The target was the tRNA threonylcarbamoyladenosine biosynthesis protein TsaE.

Target sequence: MITIHNLNEMDKFAQILVKHLSAKDLILLNGDLGAGKTTLTQFIGKALGVKRTINSPTFNIIKSYTGSSIRLHHMDCYRLEGEEDDLGFDEYFEDNAIIVIEWSKFIKDFLPPNHLTINISVKDANERQVSIETHGQHYALVKEAILNELSSN

Starting minibinder: PPLSRAEYRRRFFAEFEEGLREFLEDQREDDDDDDDIDARALRVFLRQVRRYIRRFRRFLRRNR

All structures and outcomes here were computed, and none was measured.

Trial 1 changed the binder by D26Q/A41W/R54K, and computed binding held level. In the first helix, Q26 traded a salt bridge with target R52 for a hydrogen bond to the backbone of target S64. In the second, W41 reached target H73 and Y92, where alanine had only grazed Y92, and K54 kept the salt bridge to target D85. The starting design remained the baseline.

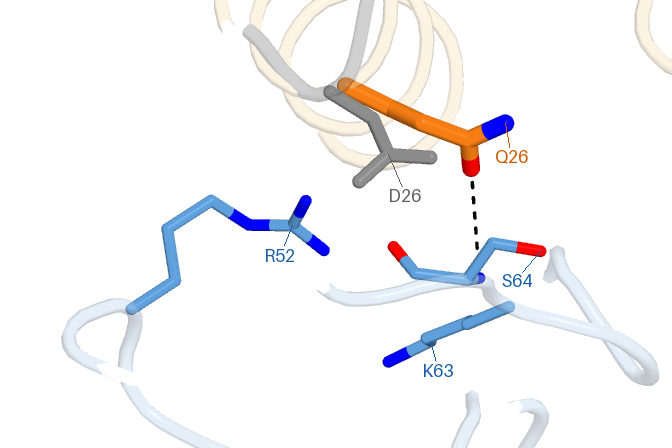
D26Q near target R52, K63 and S64, with the old binder laid onto the new pose (old side chain gray, new orange, target blue). Each close-up shows one of several predicted models, with close polar atoms joined by dashes; the discussion ignores those that don't recur across predictions.

In trial 2, E15S/E22I was predicted to be tolerated but was not kept. Serine gave up a salt bridge to target R79, while isoleucine lost hydrogen bonds to target T58 and N60 but still lay against K63. These polar contacts of the first helix appeared dispensable.

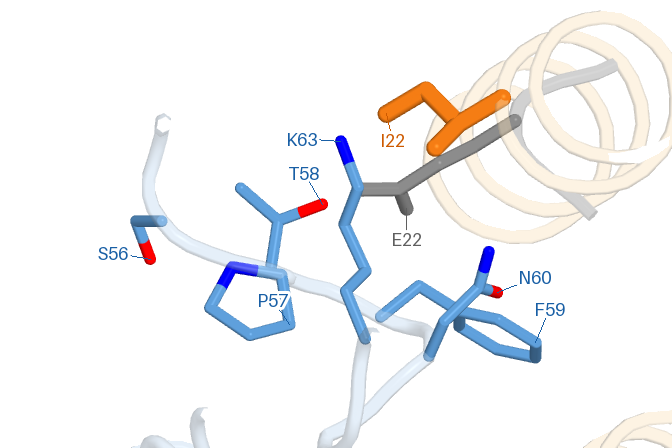
E22I beside target T58, N60 and K63.

Trial 3, D26R/D30K/R47I, ranked far lower, with no reliable binding arrangement. Binder D26 and D30 had both paired with target R52, and D30 with R71 too, so reversing their charges plausibly turned attraction into repulsion. Replacing R47, which had rested on target L87, may also have contributed.

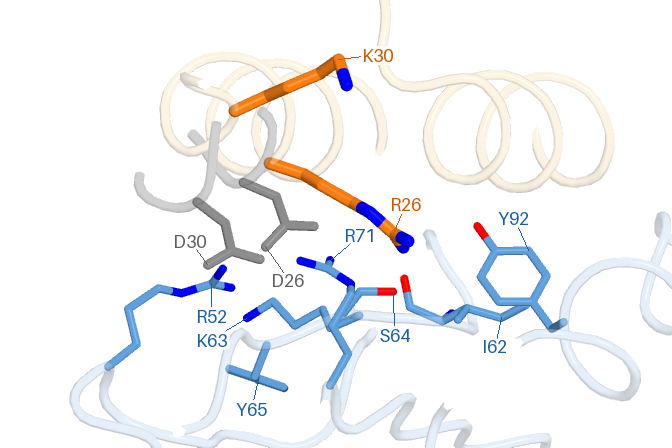
D26R/D30K laid onto the earlier pose, near target R52 and R71.

With G19L/E22D/V44T in trial 4, computed binding was about unchanged, and the baseline stayed. L19 lay against target F59 and N60, and the shorter D22 retained a hydrogen bond to target T58. In the second helix, T44 replaced valine's nonpolar contacts with target I62, L87 and Y92 with a hydrogen bond to Y92.

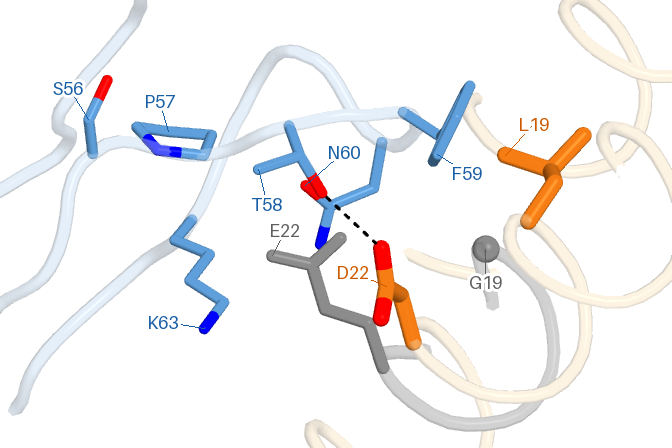
E22D and G19L near target T58, F59 and N60.

Trial 5 tested D33G, which was predicted to be tolerated but brought no gain. Neither side chain at this position in the binder's loop had a lasting contact with the target.

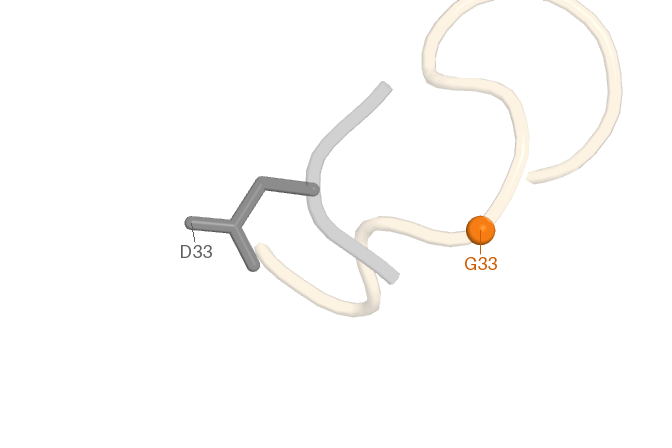
D33G, with the old binder laid onto the new pose and no target residue close enough to draw.

Computed binding went down with E15W/E22W in trial 6, and the binder's placement became uncertain. The glutamates had bonded to target R79, T58 and N60. Since trial 2 had removed both without penalty, the bulk of tryptophan was a likelier problem than the lost charges.

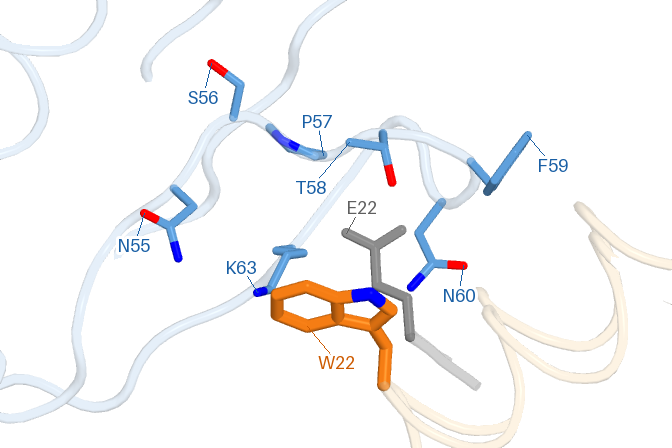
E22W near target T58, F59, N60 and K63.

In trial 7, G19R/D26E/Y52G was predicted to be severely damaging and left no trustworthy model of the complex. Binder Y52 had covered target F59 and hydrogen-bonded to R79, which glycine could not do, and glycine also tends to weaken helices. R19 added a long, charged side chain beside target N60, whereas E26 preserved its charge. The individual effects could not be separated.

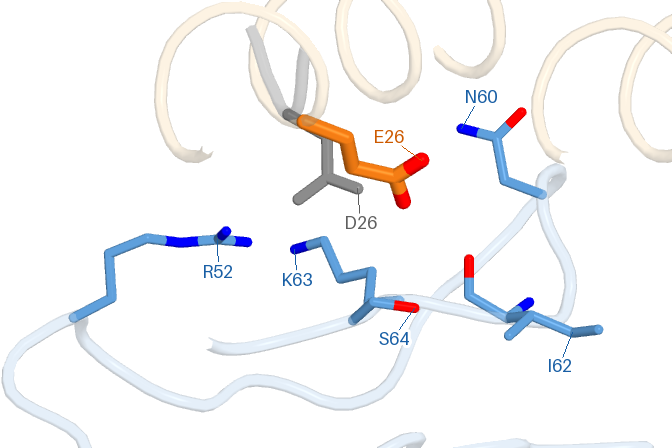
D26E laid onto the earlier pose, near target R52, K63 and S64.

R40L, in trial 8, ranked level with the baseline and was set aside. Leucine still nestled against target E91 and Y92 but lost arginine's salt bridge to D95, suggesting that this charge pair added little.

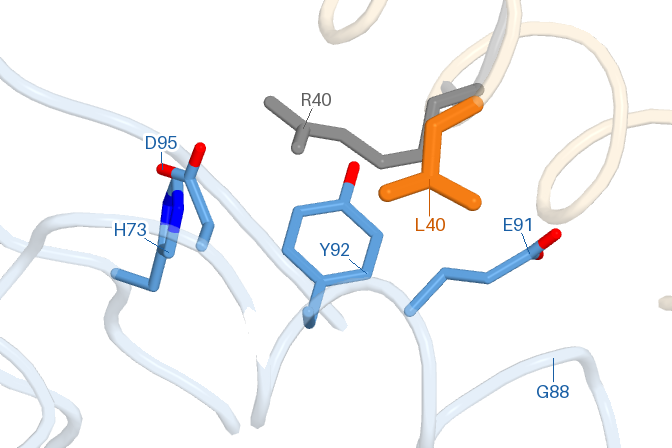
R40L beside target E91, Y92 and D95.

Trial 9 combined R10A/D26E/V44T, and computed binding went up sharply. T44 hydrogen-bonded to target Y92 while staying against both it and I62; threonine can do this because it has valine's shape with a hydroxyl replacing one methyl. E26 exchanged the salt bridge to target R52 for a hydrogen bond to the backbone of S64, and binder E29 gained contacts with target T66. Position 10 had no steady target contact before or after.

Similar bonds to S64 and Y92 had appeared in trials 1 and 4 without a gain, so no single substitution could take the credit. All three entered the new baseline.

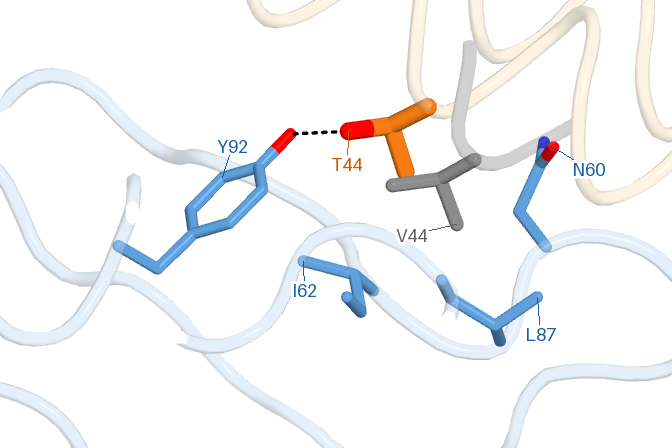
V44T among target N60, I62, L87 and Y92.

For trial 10, E22D/Y52N/R62E was predicted to be tolerated, and the baseline stood. D22 lost a hydrogen bond to target N60 but formed salt bridges with both target R52 and K63. Binder N52 lost tyrosine's bond to target R79, yet still touched F59 and hydrogen-bonded to its backbone. Binder position 62 stayed clear of the target.

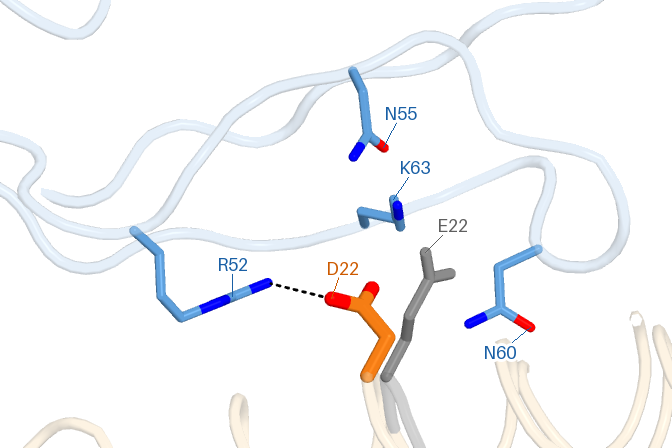
E22D near target R52, N55, N60 and K63.

Trial 11 introduced F16Y/E22K/V49I, which ranked far lower and could not be placed reliably on the target. Binder F16 and V49 had both pressed against target F59, so enlarging them may have crowded that ring. K22 also put a positive charge where glutamate had paired with target K63. Either problem could have contributed.

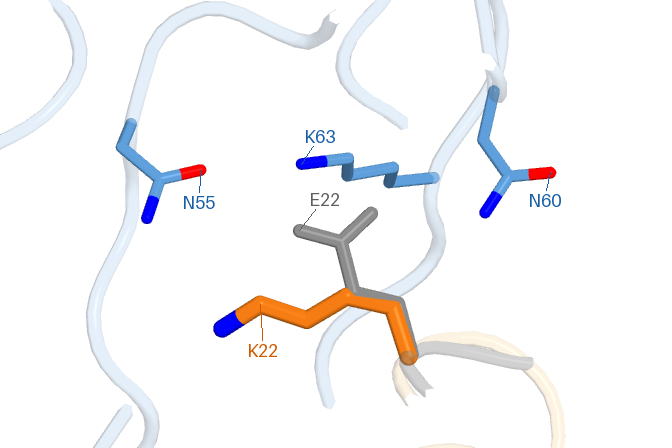
E22K laid onto the earlier pose, near target N55, N60 and K63.

In trial 12, R55K sent computed binding down. Arginine had only brushed target E83, and lysine did little more with E83 and R79. Farther away, binder E22 and E29 lost hydrogen bonds to target N60 and T66, while the second helix gained others. The local contacts did not explain the drop.

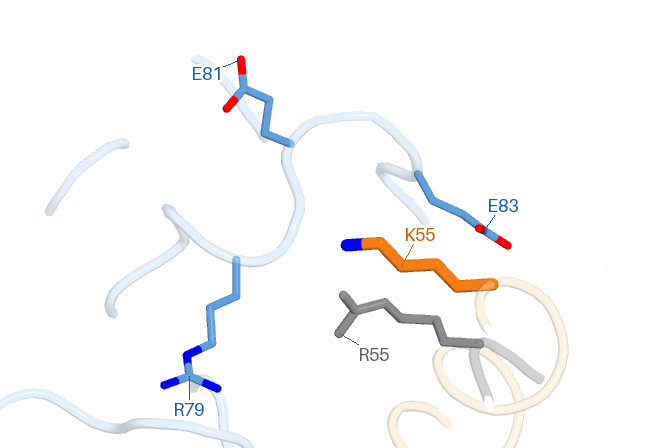
R55K near target R79, E81 and E83.

E29D/R47A was predicted to be damaging in trial 13. D29 preserved the salt bridge to target R52 and the bond to the backbone of T66, though it no longer lay against T66. Alanine lost R47's salt bridge to target E91 and most of its contact with L87. That looked the greater loss, since arginine supplied both a charged tip and a long stem for packing.

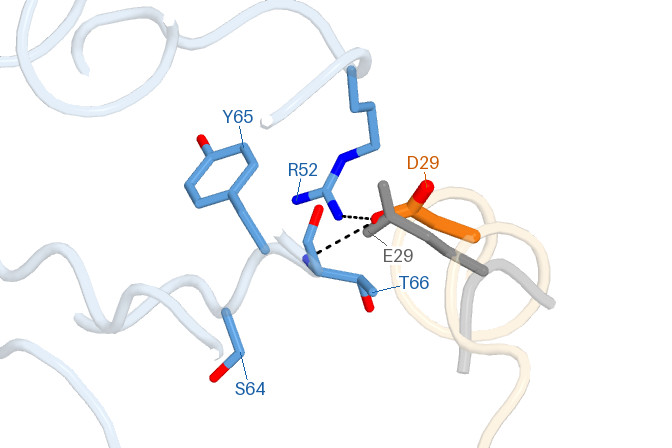
E29D beside target R52, S64, Y65 and T66.

Trial 14 made the single substitution F13L, and computed binding fell steeply. Neither side chain had a steady target contact, yet binder E22 and Q48 both lost hydrogen bonds to target N60. The phenylalanine may have supported the binder's own fold and so positioned its helices, though the contacts did not establish this.

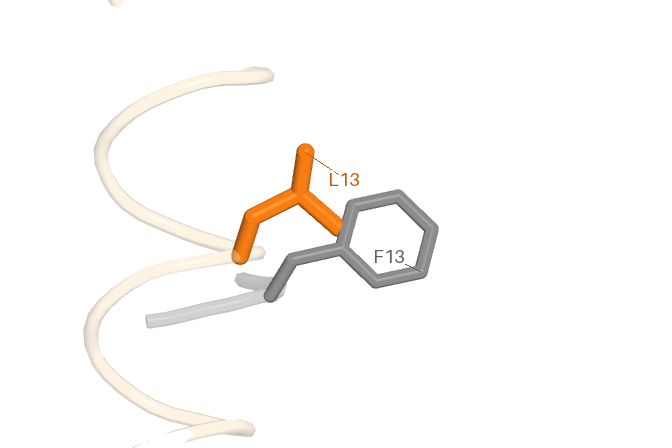
F13L, with no target residue close enough to draw.

In trial 15, E29D/R51L ranked higher and became the baseline. D29 behaved as in trial 13. Binder R51 had reached target R79, L80, E83 and D85, whereas leucine simply lay against E83. Its neighbors took up similar polar roles, with binder R54 pairing with target E83 and binder R55 bonding to the backbone of target R79. Leucine may have eased crowding among the arginines, although it was never tested alone.

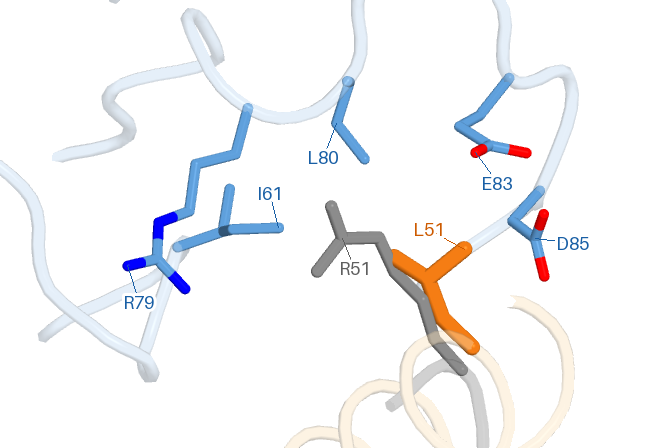
R51L near target R79, L80, E83 and D85.

Trial 16, I37A, was predicted to be advantageous and was carried forward. Isoleucine had made no lasting target contact, and alanine only skimmed target R71, but D34 in the binder's loop gained a salt bridge to that arginine. The smaller side chain may have let the loop settle closer.

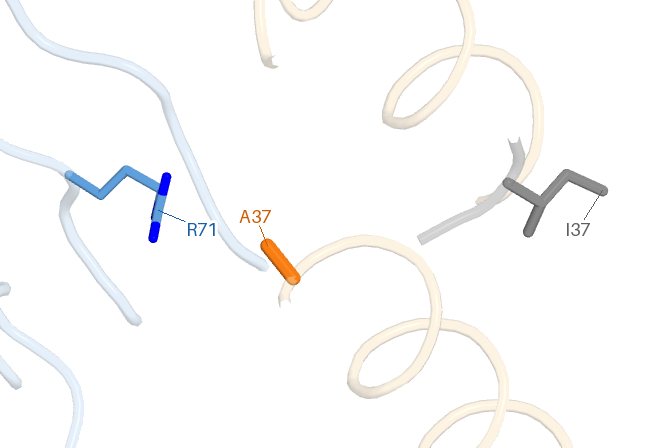
I37A near target R71, with the old binder laid onto the new pose.

With Y52N alone in trial 17, computed binding went down sharply and the binder adopted a different pose. Tyrosine had lain against target F59 and R79 and bonded to the backbone of F59, while asparagine scarcely reached N60. The same substitution had been tolerated in trial 10, with different companions and an earlier baseline, so the need for the ring apparently depended on context.

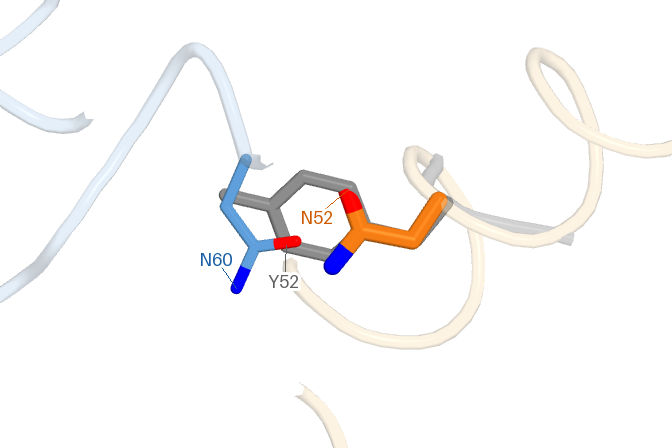
Y52N near target N60, with the old binder laid onto the new pose.

The best design came from trial 16 and carried R10A/D26E/E29D/I37A/V44T/R51L. It ranked far higher than the start, with a confidently predicted interface.

Final sequence: PPLSRAEYRARFFAEFEEGLREFLEEQRDDDDDDDDADARALRTFLRQVRLYIRRFRRFLRRNR

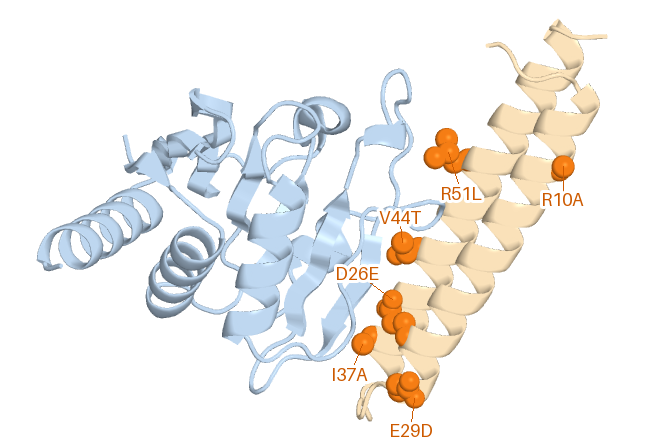
The final complex, with the target pale blue, the binder pale orange and side chains that differ from the start as orange spheres.

Taken together, the predictions favored a nonpolar cradle for target F59, made of binder F16, F45, V49 and Y52, with tyrosine the safer choice at 52. Beside it, binder Q48 hydrogen-bonded to target N60 and the backbone of I61 and I62, a small, partly polar T44 met target I62 and Y92, and a long, positive R47 spanned target L87 and E91.

Around that center, the favored designs matched the target's charges. Acidic binder residues at 22, 26 and 34 faced target K63, R52 and R71, respectively, while arginines at 43, 54, 55 and 58 faced target E91, E83 and D85. Not every salt bridge was needed: position 40 accepted leucine, and the best design had leucine at 51 and alanine at 37.

The predictions argued against F13L, R55K and, in the final setting, Y52N. Less certainly, because these came in combinations, they disfavored positive charges at binder positions 22, 26 and 30, tryptophans at 15 and 22, larger side chains at 16 and 49, and the loss of arginine at 47.